The target is the response regulator receiver protein from Pseudanabaena sp. PCC 7367.

Target sequence: MINLPTLWKEECMTKKILIAEDKPDSLRLFRDILNGIGYLDLIEIDNGQAVFDQARQHKPDFIIMDIQLPGISGIDAIQQIKQDENLKNIPILATSAFCMEHDLKLIKNSGCDDFIAKPFNVADFIQVIKKWLEQDC

Starting nanobody, numbered sequentially along the chain: EVQLQESGGGLVQAGGSLRLSCAASGSDISLSRMGWYRQAPGKQREVVAVIGTIGSALYVDSVKGRFTISRDNAKNTVYLQMNSLKPEDTAVYYCNVVLHRGGRREEWGKGTLVTVSS

Co-folded model of the target and the binder:
Amino acid sequence: MINLPTLWKEECMTKKILIAEDKPDSLRLFRDILNGIGYLDLIEIDNGQAVFDQARQHKPDFIIMDIQLPGISGIDAIQQIKQDENLKNIPILATSAFCMEHDLKLIKNSGCDDFIAKPFNVADFIQVIKKWLEQDC
Amino acid sequence: EVQLQESGGGLVQAGGSLRLSCAASGSDISLSRMGWYRQAPGKQREVVAVIGTIGSALYVDSVKGRFTISRDNAKNTVYLQMNSLKPEDTAVYYCNVVLHRGGRREEWGKGTLVTVSS
């Protein structure tokens, strides 16, 4: 019999995560943290125009969305996803510097499920990922 | 079914303080984005503050430095500490939760009235 903690950890690590981030250093940071805790199935997008179609094609289990993407804003991408019957239940973590009042209004109107403000520390990011992806494990 | 119960509203003089509480029942809010909104007489409901699952908080500019949103997941409760209150803060204050389990939806409390007299 497979050890239950090992089995549950491996099943959680098969989760597919879409990352929408146009800054190479930020994208690399997300990748390195996620790989380091065992999430290897990553879809990396650097512009808002591709996000909806890639989410529809790949059906990720979780989306990390920088709201300041080139093409269309991350808020617009979130709205497209949340308006789609097949995608609206995918949890979306919004990220940004969040330095302006209009970002607050856009976040609340977007339909995102959670948010984390930049800069964030690695432990806080890991905590939010585990809350969303490992609660069923 | 989550239910939200706001408390702590009332009449206060300008410059005073109030602490609003929003107690949730029927669901664990630890995986939920929470917020406080307000509606002044004759105006549309507007966002005041939101808080993420790990405590990141955002505020509308008119309340920055005066209001603090916080959460106590052990008590299943969200708070709004309101200091240096002004007459323009007079409104009905609503608690909001964004739930994900069972399909994404938002739930609202019934509101608590805050009146700030000059």

All structures and binding effects here are model predictions, and experiments could show something different.

The first design swaps Leu58 to Phe in CDR2 and Arg104 to Ile in CDR3. Leu58 rests against target Phe98, Leu104 and Phe115, while Arg104 forms a salt bridge with target Asp113 and hydrogen-bonds to the nearby backbone. In silico, the pair should lower affinity sharply, so the starting nanobody remains the parent for the next design. No reliable pose emerges. Isoleucine cannot make arginine's polar bonds, and phenylalanine may crowd its site, but either could be responsible.

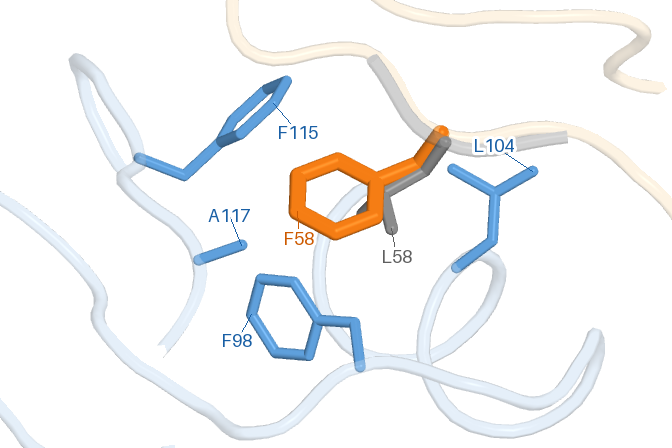
Leu58 to Phe near target Phe98, Leu104 and Phe115, with the old side chain gray, the new one orange and target residues blue. Here and below, any dashes link polar atoms that lie close in one sampled model; the discussion ignores those that don't recur across predictions.

Next comes Thr53 to Trp. This CDR2 threonine hydrogen-bonds to target Asp114 through both backbone and side chain. The mutant should bind far less avidly than the parent. The model cannot place it with confidence, probably because a bulky ring replaces a small hydroxyl-bearing group at a close polar contact.

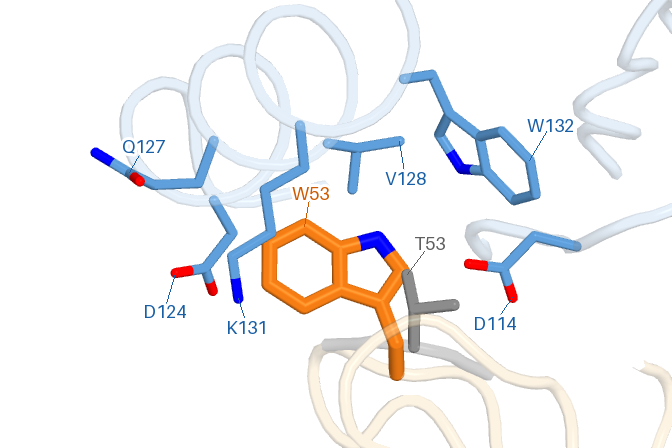
Thr53 to Trp near target Asp114, Lys131 and Trp132.

The third design swaps Arg33 to Leu and Gly35 to Leu in CDR1. Arg33 hydrogen-bonds to the backbone of target Ile107 and Cys112 and touches Phe115; Gly35 has no stable contact. The prediction is strongly favorable, and this becomes the parent. Leu33 lies along target residues Cys112 through Phe115, and Leu35 meets target Lys108. Nonpolar packing may repay more here than burying a charge, though the two swaps share the credit.

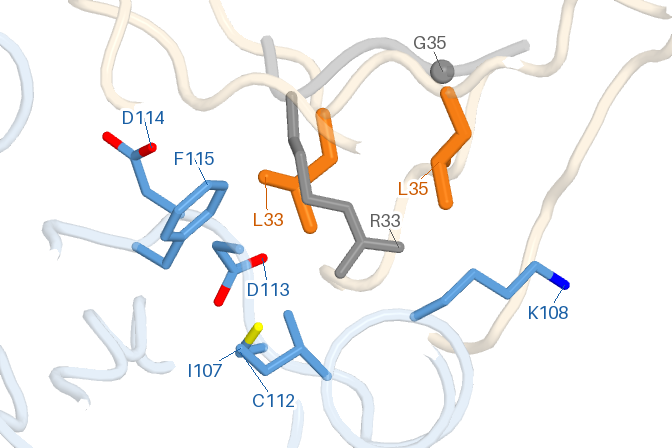
Arg33 to Leu and Gly35 to Leu near target Lys108, Cys112 and Phe115.

Glu106 to Leu alters a CDR3 residue that forms a salt bridge with target Lys108. Computationally, the swap should cut affinity steeply. Leucine finds no lasting contact, which suggests that the charge pair matters.

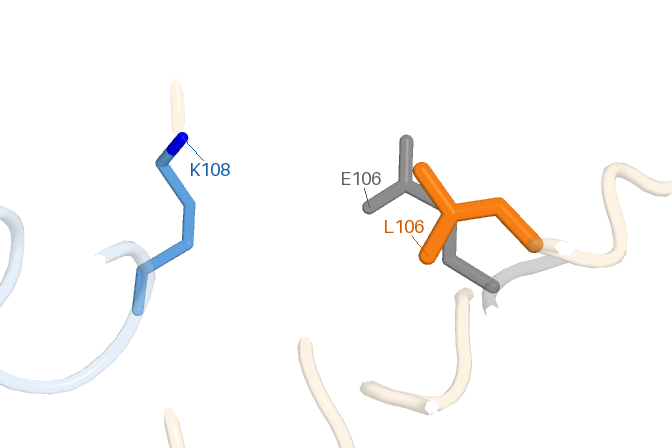
Glu106 to Leu near target Lys108.

Leu31 to Arg in CDR1 arrives with Val50 to Trp in CDR2. Leu31 leans on target Lys131 and Trp132, and Val50 on target Leu104 and Phe115. This mutant should bind much more weakly than the parent. Its pose is uncertain. Arginine may be repelled by Lys131, or tryptophan may overfill the valine's space.

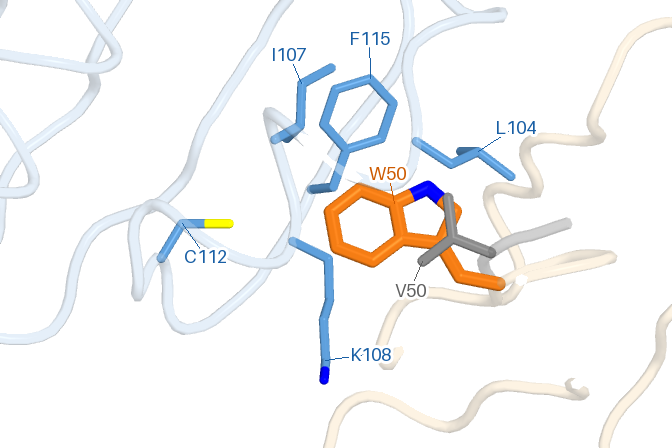
Val50 to Trp near target Leu104, Ile107 and Phe115.

The next design combines Leu35 to Asn with Gly102 to Gln in CDR3. Leu35 touches target Lys108, while Gly102 has no regular partner. The predicted effect is negligible, and the parent stays. Neither new residue holds a contact. Leu35 therefore looks dispensable, hinting that Leu33 supplied most of the earlier gain.

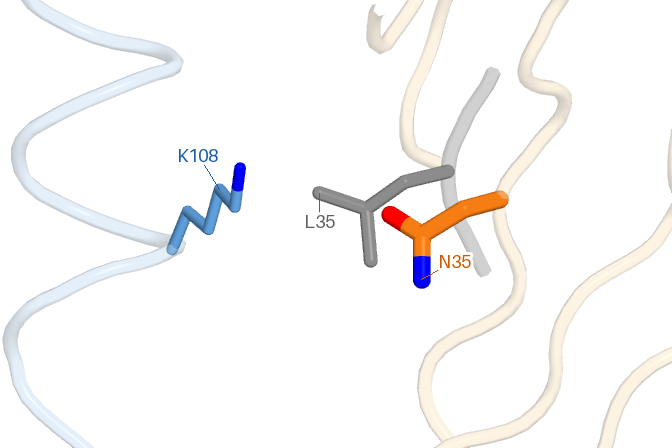
Leu35 to Asn near target Lys108.

Now Leu33 to Phe is paired with Leu58 to Met. Leu33 covers target Cys112 through Phe115, and Leu58 sits against target Cys99, Leu104 and Phe115. In silico, these swaps should lower affinity. Phe33 reaches target Lys108 but leaves Asp114, while Met58 adds target Ile107 and Ala117. Touching more residues need not mean fitting better: the ring may be awkward, or the flexible methionine costly to hold still.

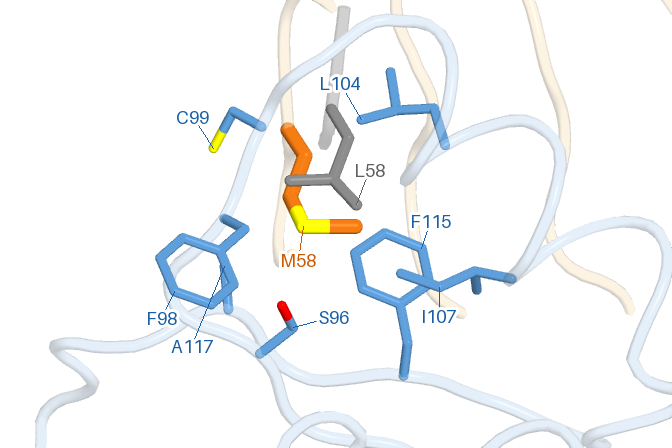
Leu58 to Met near target Cys99, Leu104, Ile107, Phe115 and Ala117.

Ile51 to Val in CDR2 comes with Gly102 to Glu. Ile51 only grazes target Phe115, and Gly102 is still unengaged. The mutant should bind about as well as the parent, which is kept. Val51 grazes the same ring and Glu102 finds no partner, so both positions seem peripheral.

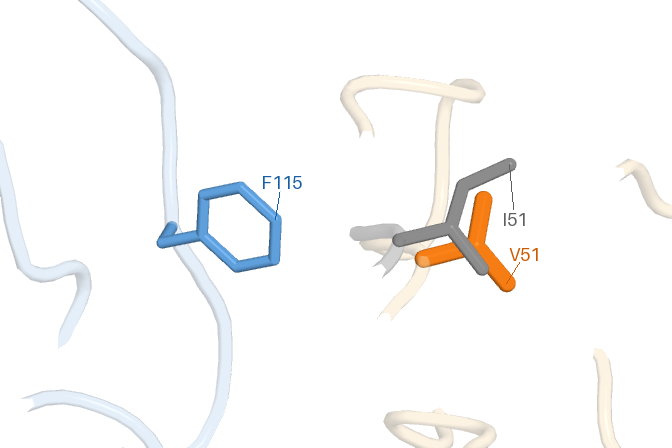
Ile51 to Val near target Phe115.

Another design swaps Leu33 to Ser and Leu58 to Val, changing two leucines that both touch target Phe115. The forecast is strongly unfavorable. No convincing pose remains. Shortening both side chains plausibly strips too much cover from this hydrophobic patch, though their separate costs are unknown.

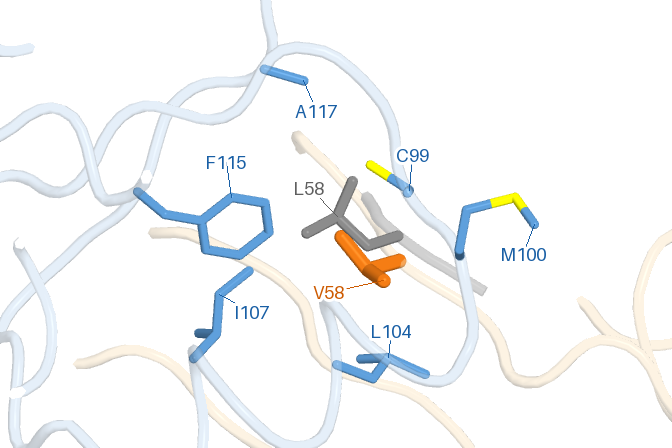
Leu58 to Val near target Cys99, Leu104 and Phe115.

Gly52 to Ser changes a CDR2 residue that just brushes target Asp114 and Phe115. In the model, it should raise affinity, and the design becomes the parent. Ser52 now sits against Phe115, although binder Ser56 loses its contacts with target Phe115, Ile116 and Ala117. A small side chain may fill a gap or steady the loop.

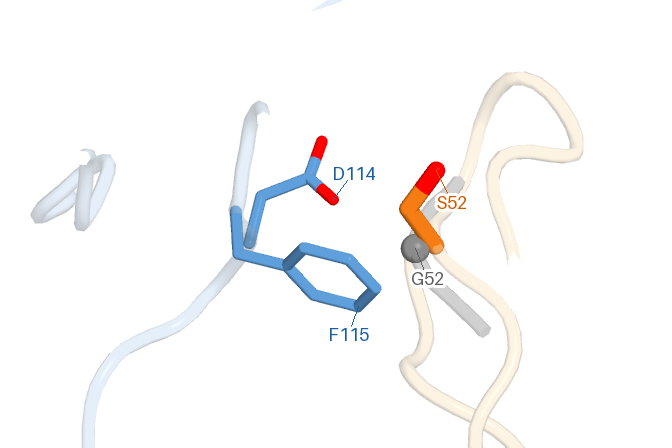
Gly52 to Ser near target Asp114 and Phe115.

Leu33 to Arg is tried alongside Gly102 to Tyr. Leu33 contacts target Asp113, Asp114 and Phe115, while Gly102 skims target Asn89. The mutant should bind far less avidly than the parent. Arg33 turns to the backbone of target Ile107 and Lys108, abandoning the leucine's contacts, and Tyr102 stays unengaged. Since position 102 has tolerated other swaps, arginine is the likelier cause.

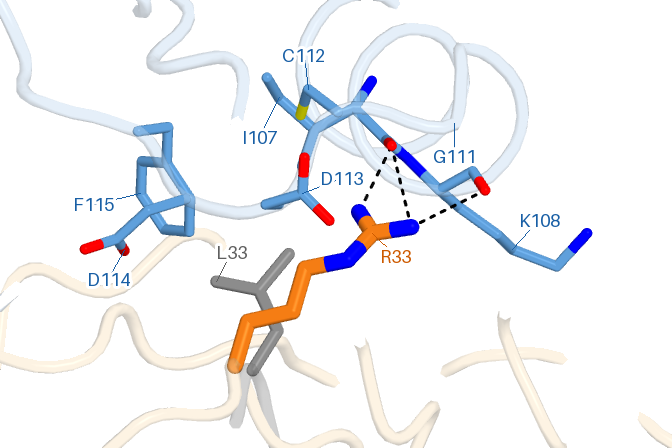
Leu33 to Arg near target Ile107, Lys108, Asp113 and Phe115.

The following design swaps Ile54 to Met in CDR2 and His100 to Val in CDR3. Ile54 lies on a target helix at Asp124, Gln127 and Val128, and His100 touches target Trp132. The predicted result is very unfavorable. Met54 trades Asp124 for target Lys131, and Val100 trades Trp132 for target Asp113. Either a poorer fit on the helix or the loss of a polar side chain at 100 could explain it.

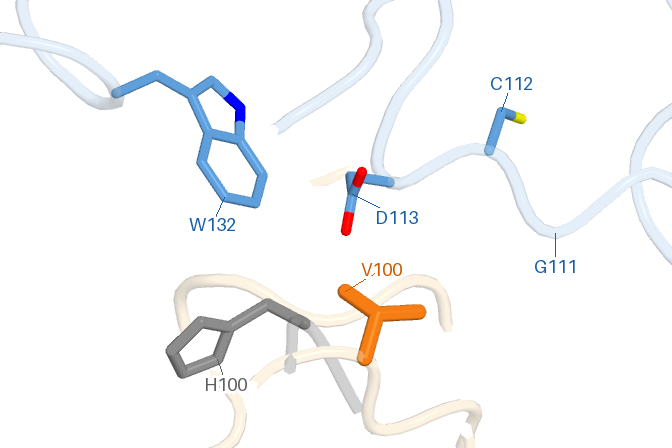
His100 to Val near target Asp113 and Trp132.

Leu33 to Ile and Ile54 to Val follow together, at the contacts with target Asp113 through Phe115 and with the Asp124 helix, respectively. In silico, they should reduce affinity. Ile33 keeps the leucine's partners, but Val54 no longer reaches Asp124, making the shorter side chain the natural suspect.

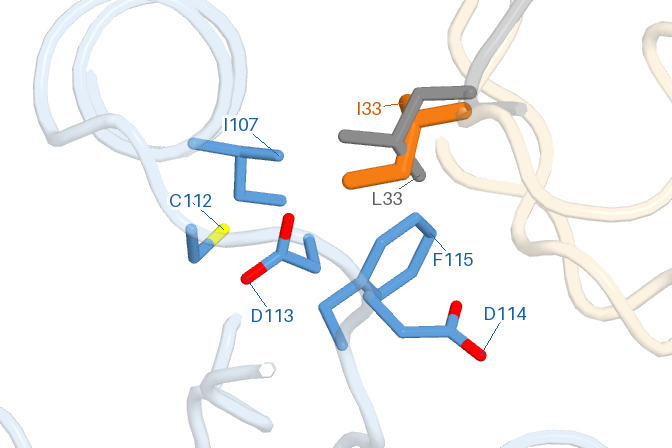
Leu33 to Ile near target Asp113, Asp114 and Phe115.

Ile54 to Val is then tested alone, trimming the residue that spans target Asp124, Gln127 and Val128. This mutant should bind much less tightly than the parent. Asp124 is again lost, so isoleucine's extra carbon appears important. The previous pair suffered less, perhaps because binder Tyr37 and Asn96 gained hydrogen bonds to target Lys108 there.

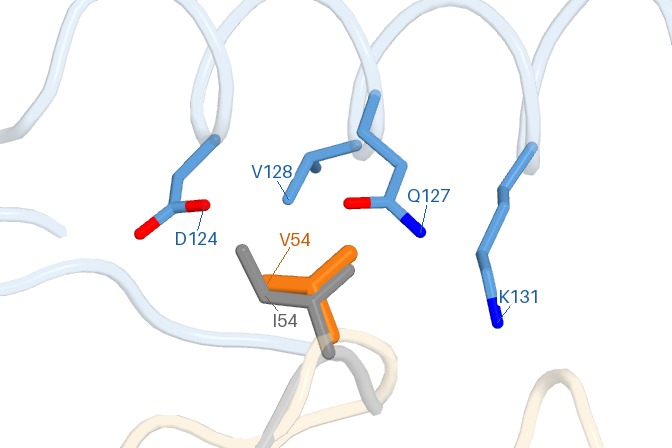
Ile54 to Val near target Asp124, Gln127 and Val128.

Thr53 to Asn revisits the residue that hydrogen-bonds to target Asp114 and now also touches Lys131 and Trp132. The prediction is sharply unfavorable. Asn53 retains the Asp114 bonds and adds a backbone bond to Lys131, but loses Trp132. Together with the tryptophan result, this suggests that threonine's compact, branched shape matters beyond its hydrogen bonding.

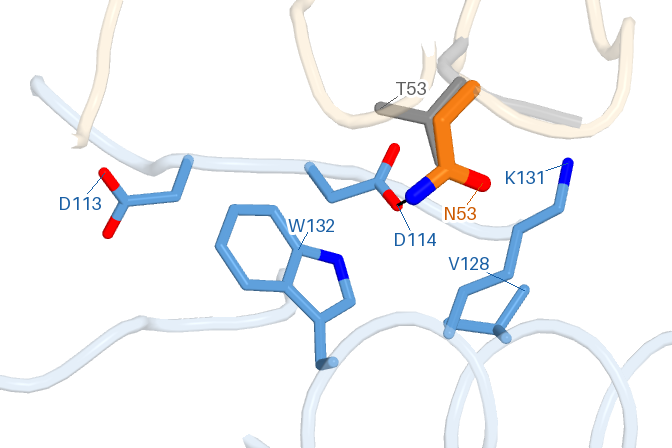
Thr53 to Asn near target Asp114, Lys131 and Trp132.

Two CDR3 swaps come next, Leu99 to Ser and His100 to Asn. Leu99 has no consistent contact, and His100 rests on target Trp132. Computationally, the pair should raise affinity, and it becomes the parent. Asn100 touches target Gly111 and hydrogen-bonds to the Cys112 backbone, while binder Tyr37 and Asn96 gain bonds to target Lys108. A small amide likely suits this exposed backbone, though Ser99, itself without contacts, may help reshape the loop.

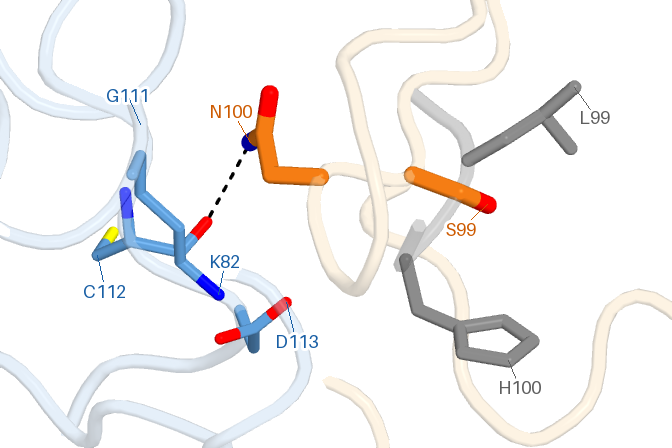
His100 to Asn and Leu99 to Ser near target Gly111, Cys112 and Asp113, with the old binder laid onto the new pose.

Gly102 to Arg alters a residue whose backbone now hydrogen-bonds to target Lys88 and Asn89. The mutant should bind much as the parent does, and the swap is not kept. Arg102 preserves only the Asn89 bond, and its side chain finds no partner, consistent with a position that asks little of its side chain.

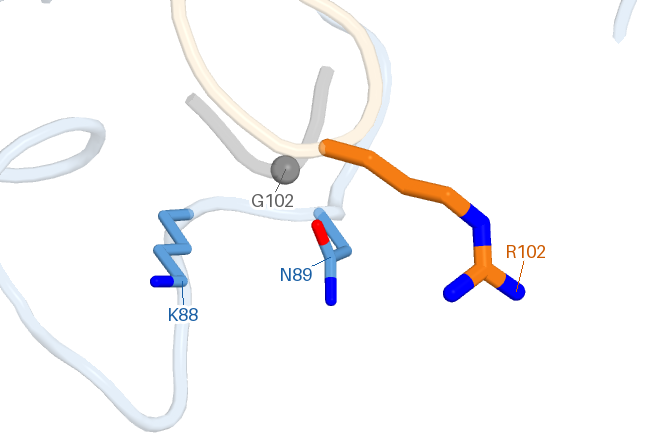
Gly102 to Arg near target Lys88 and Asn89.

The best design overall carries Arg33 to Leu, Gly35 to Leu, Gly52 to Ser, Leu99 to Ser and His100 to Asn. It has a confidently modelled interface and is predicted to bind far better than the start.

Final sequence: EVQLQESGGGLVQAGGSLRLSCAASGSDISLSLMLWYRQAPGKQREVVAVISTIGSALYVDSVKGRFTISRDNAKNTVYLQMNSLKPEDTAVYYCNVVSNRGGRREEWGKGTLVTVSS

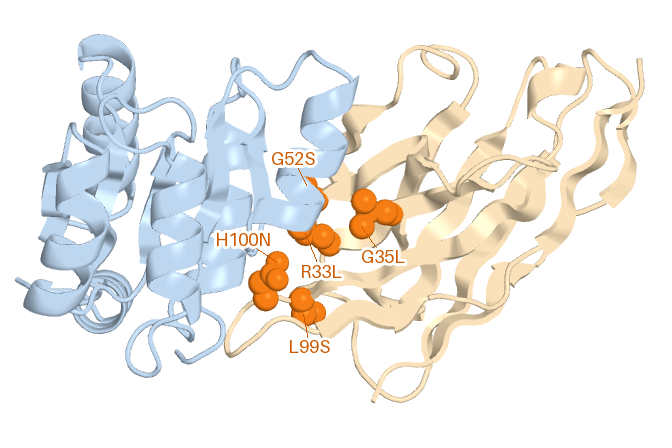
The final complex, with the target pale blue, the binder pale orange and side chains that differ from the start as orange spheres.

The predictions favor a binder that covers the target's Leu104 and Phe115 patch with moderately sized aliphatic side chains, namely Leu33, Val50 and Leu58, with a small Ser52 alongside. They favor Thr53 against target Asp114, Ile54 on the Asp124 helix and an acidic Glu106 paired with target Lys108. In CDR3, Asn100 against the target's Cys112 backbone is favored in combination with Ser99. Binder positions 35, 51 and 102 appear more forgiving.

The predictions argue against replacing Thr53 with Trp or Asn, shortening Ile54 or removing the charge at 106. Designs that put arginine at 31 or 33, added aromatic bulk around target Phe115 or shrank the leucines there also fared poorly, although that evidence comes from paired swaps.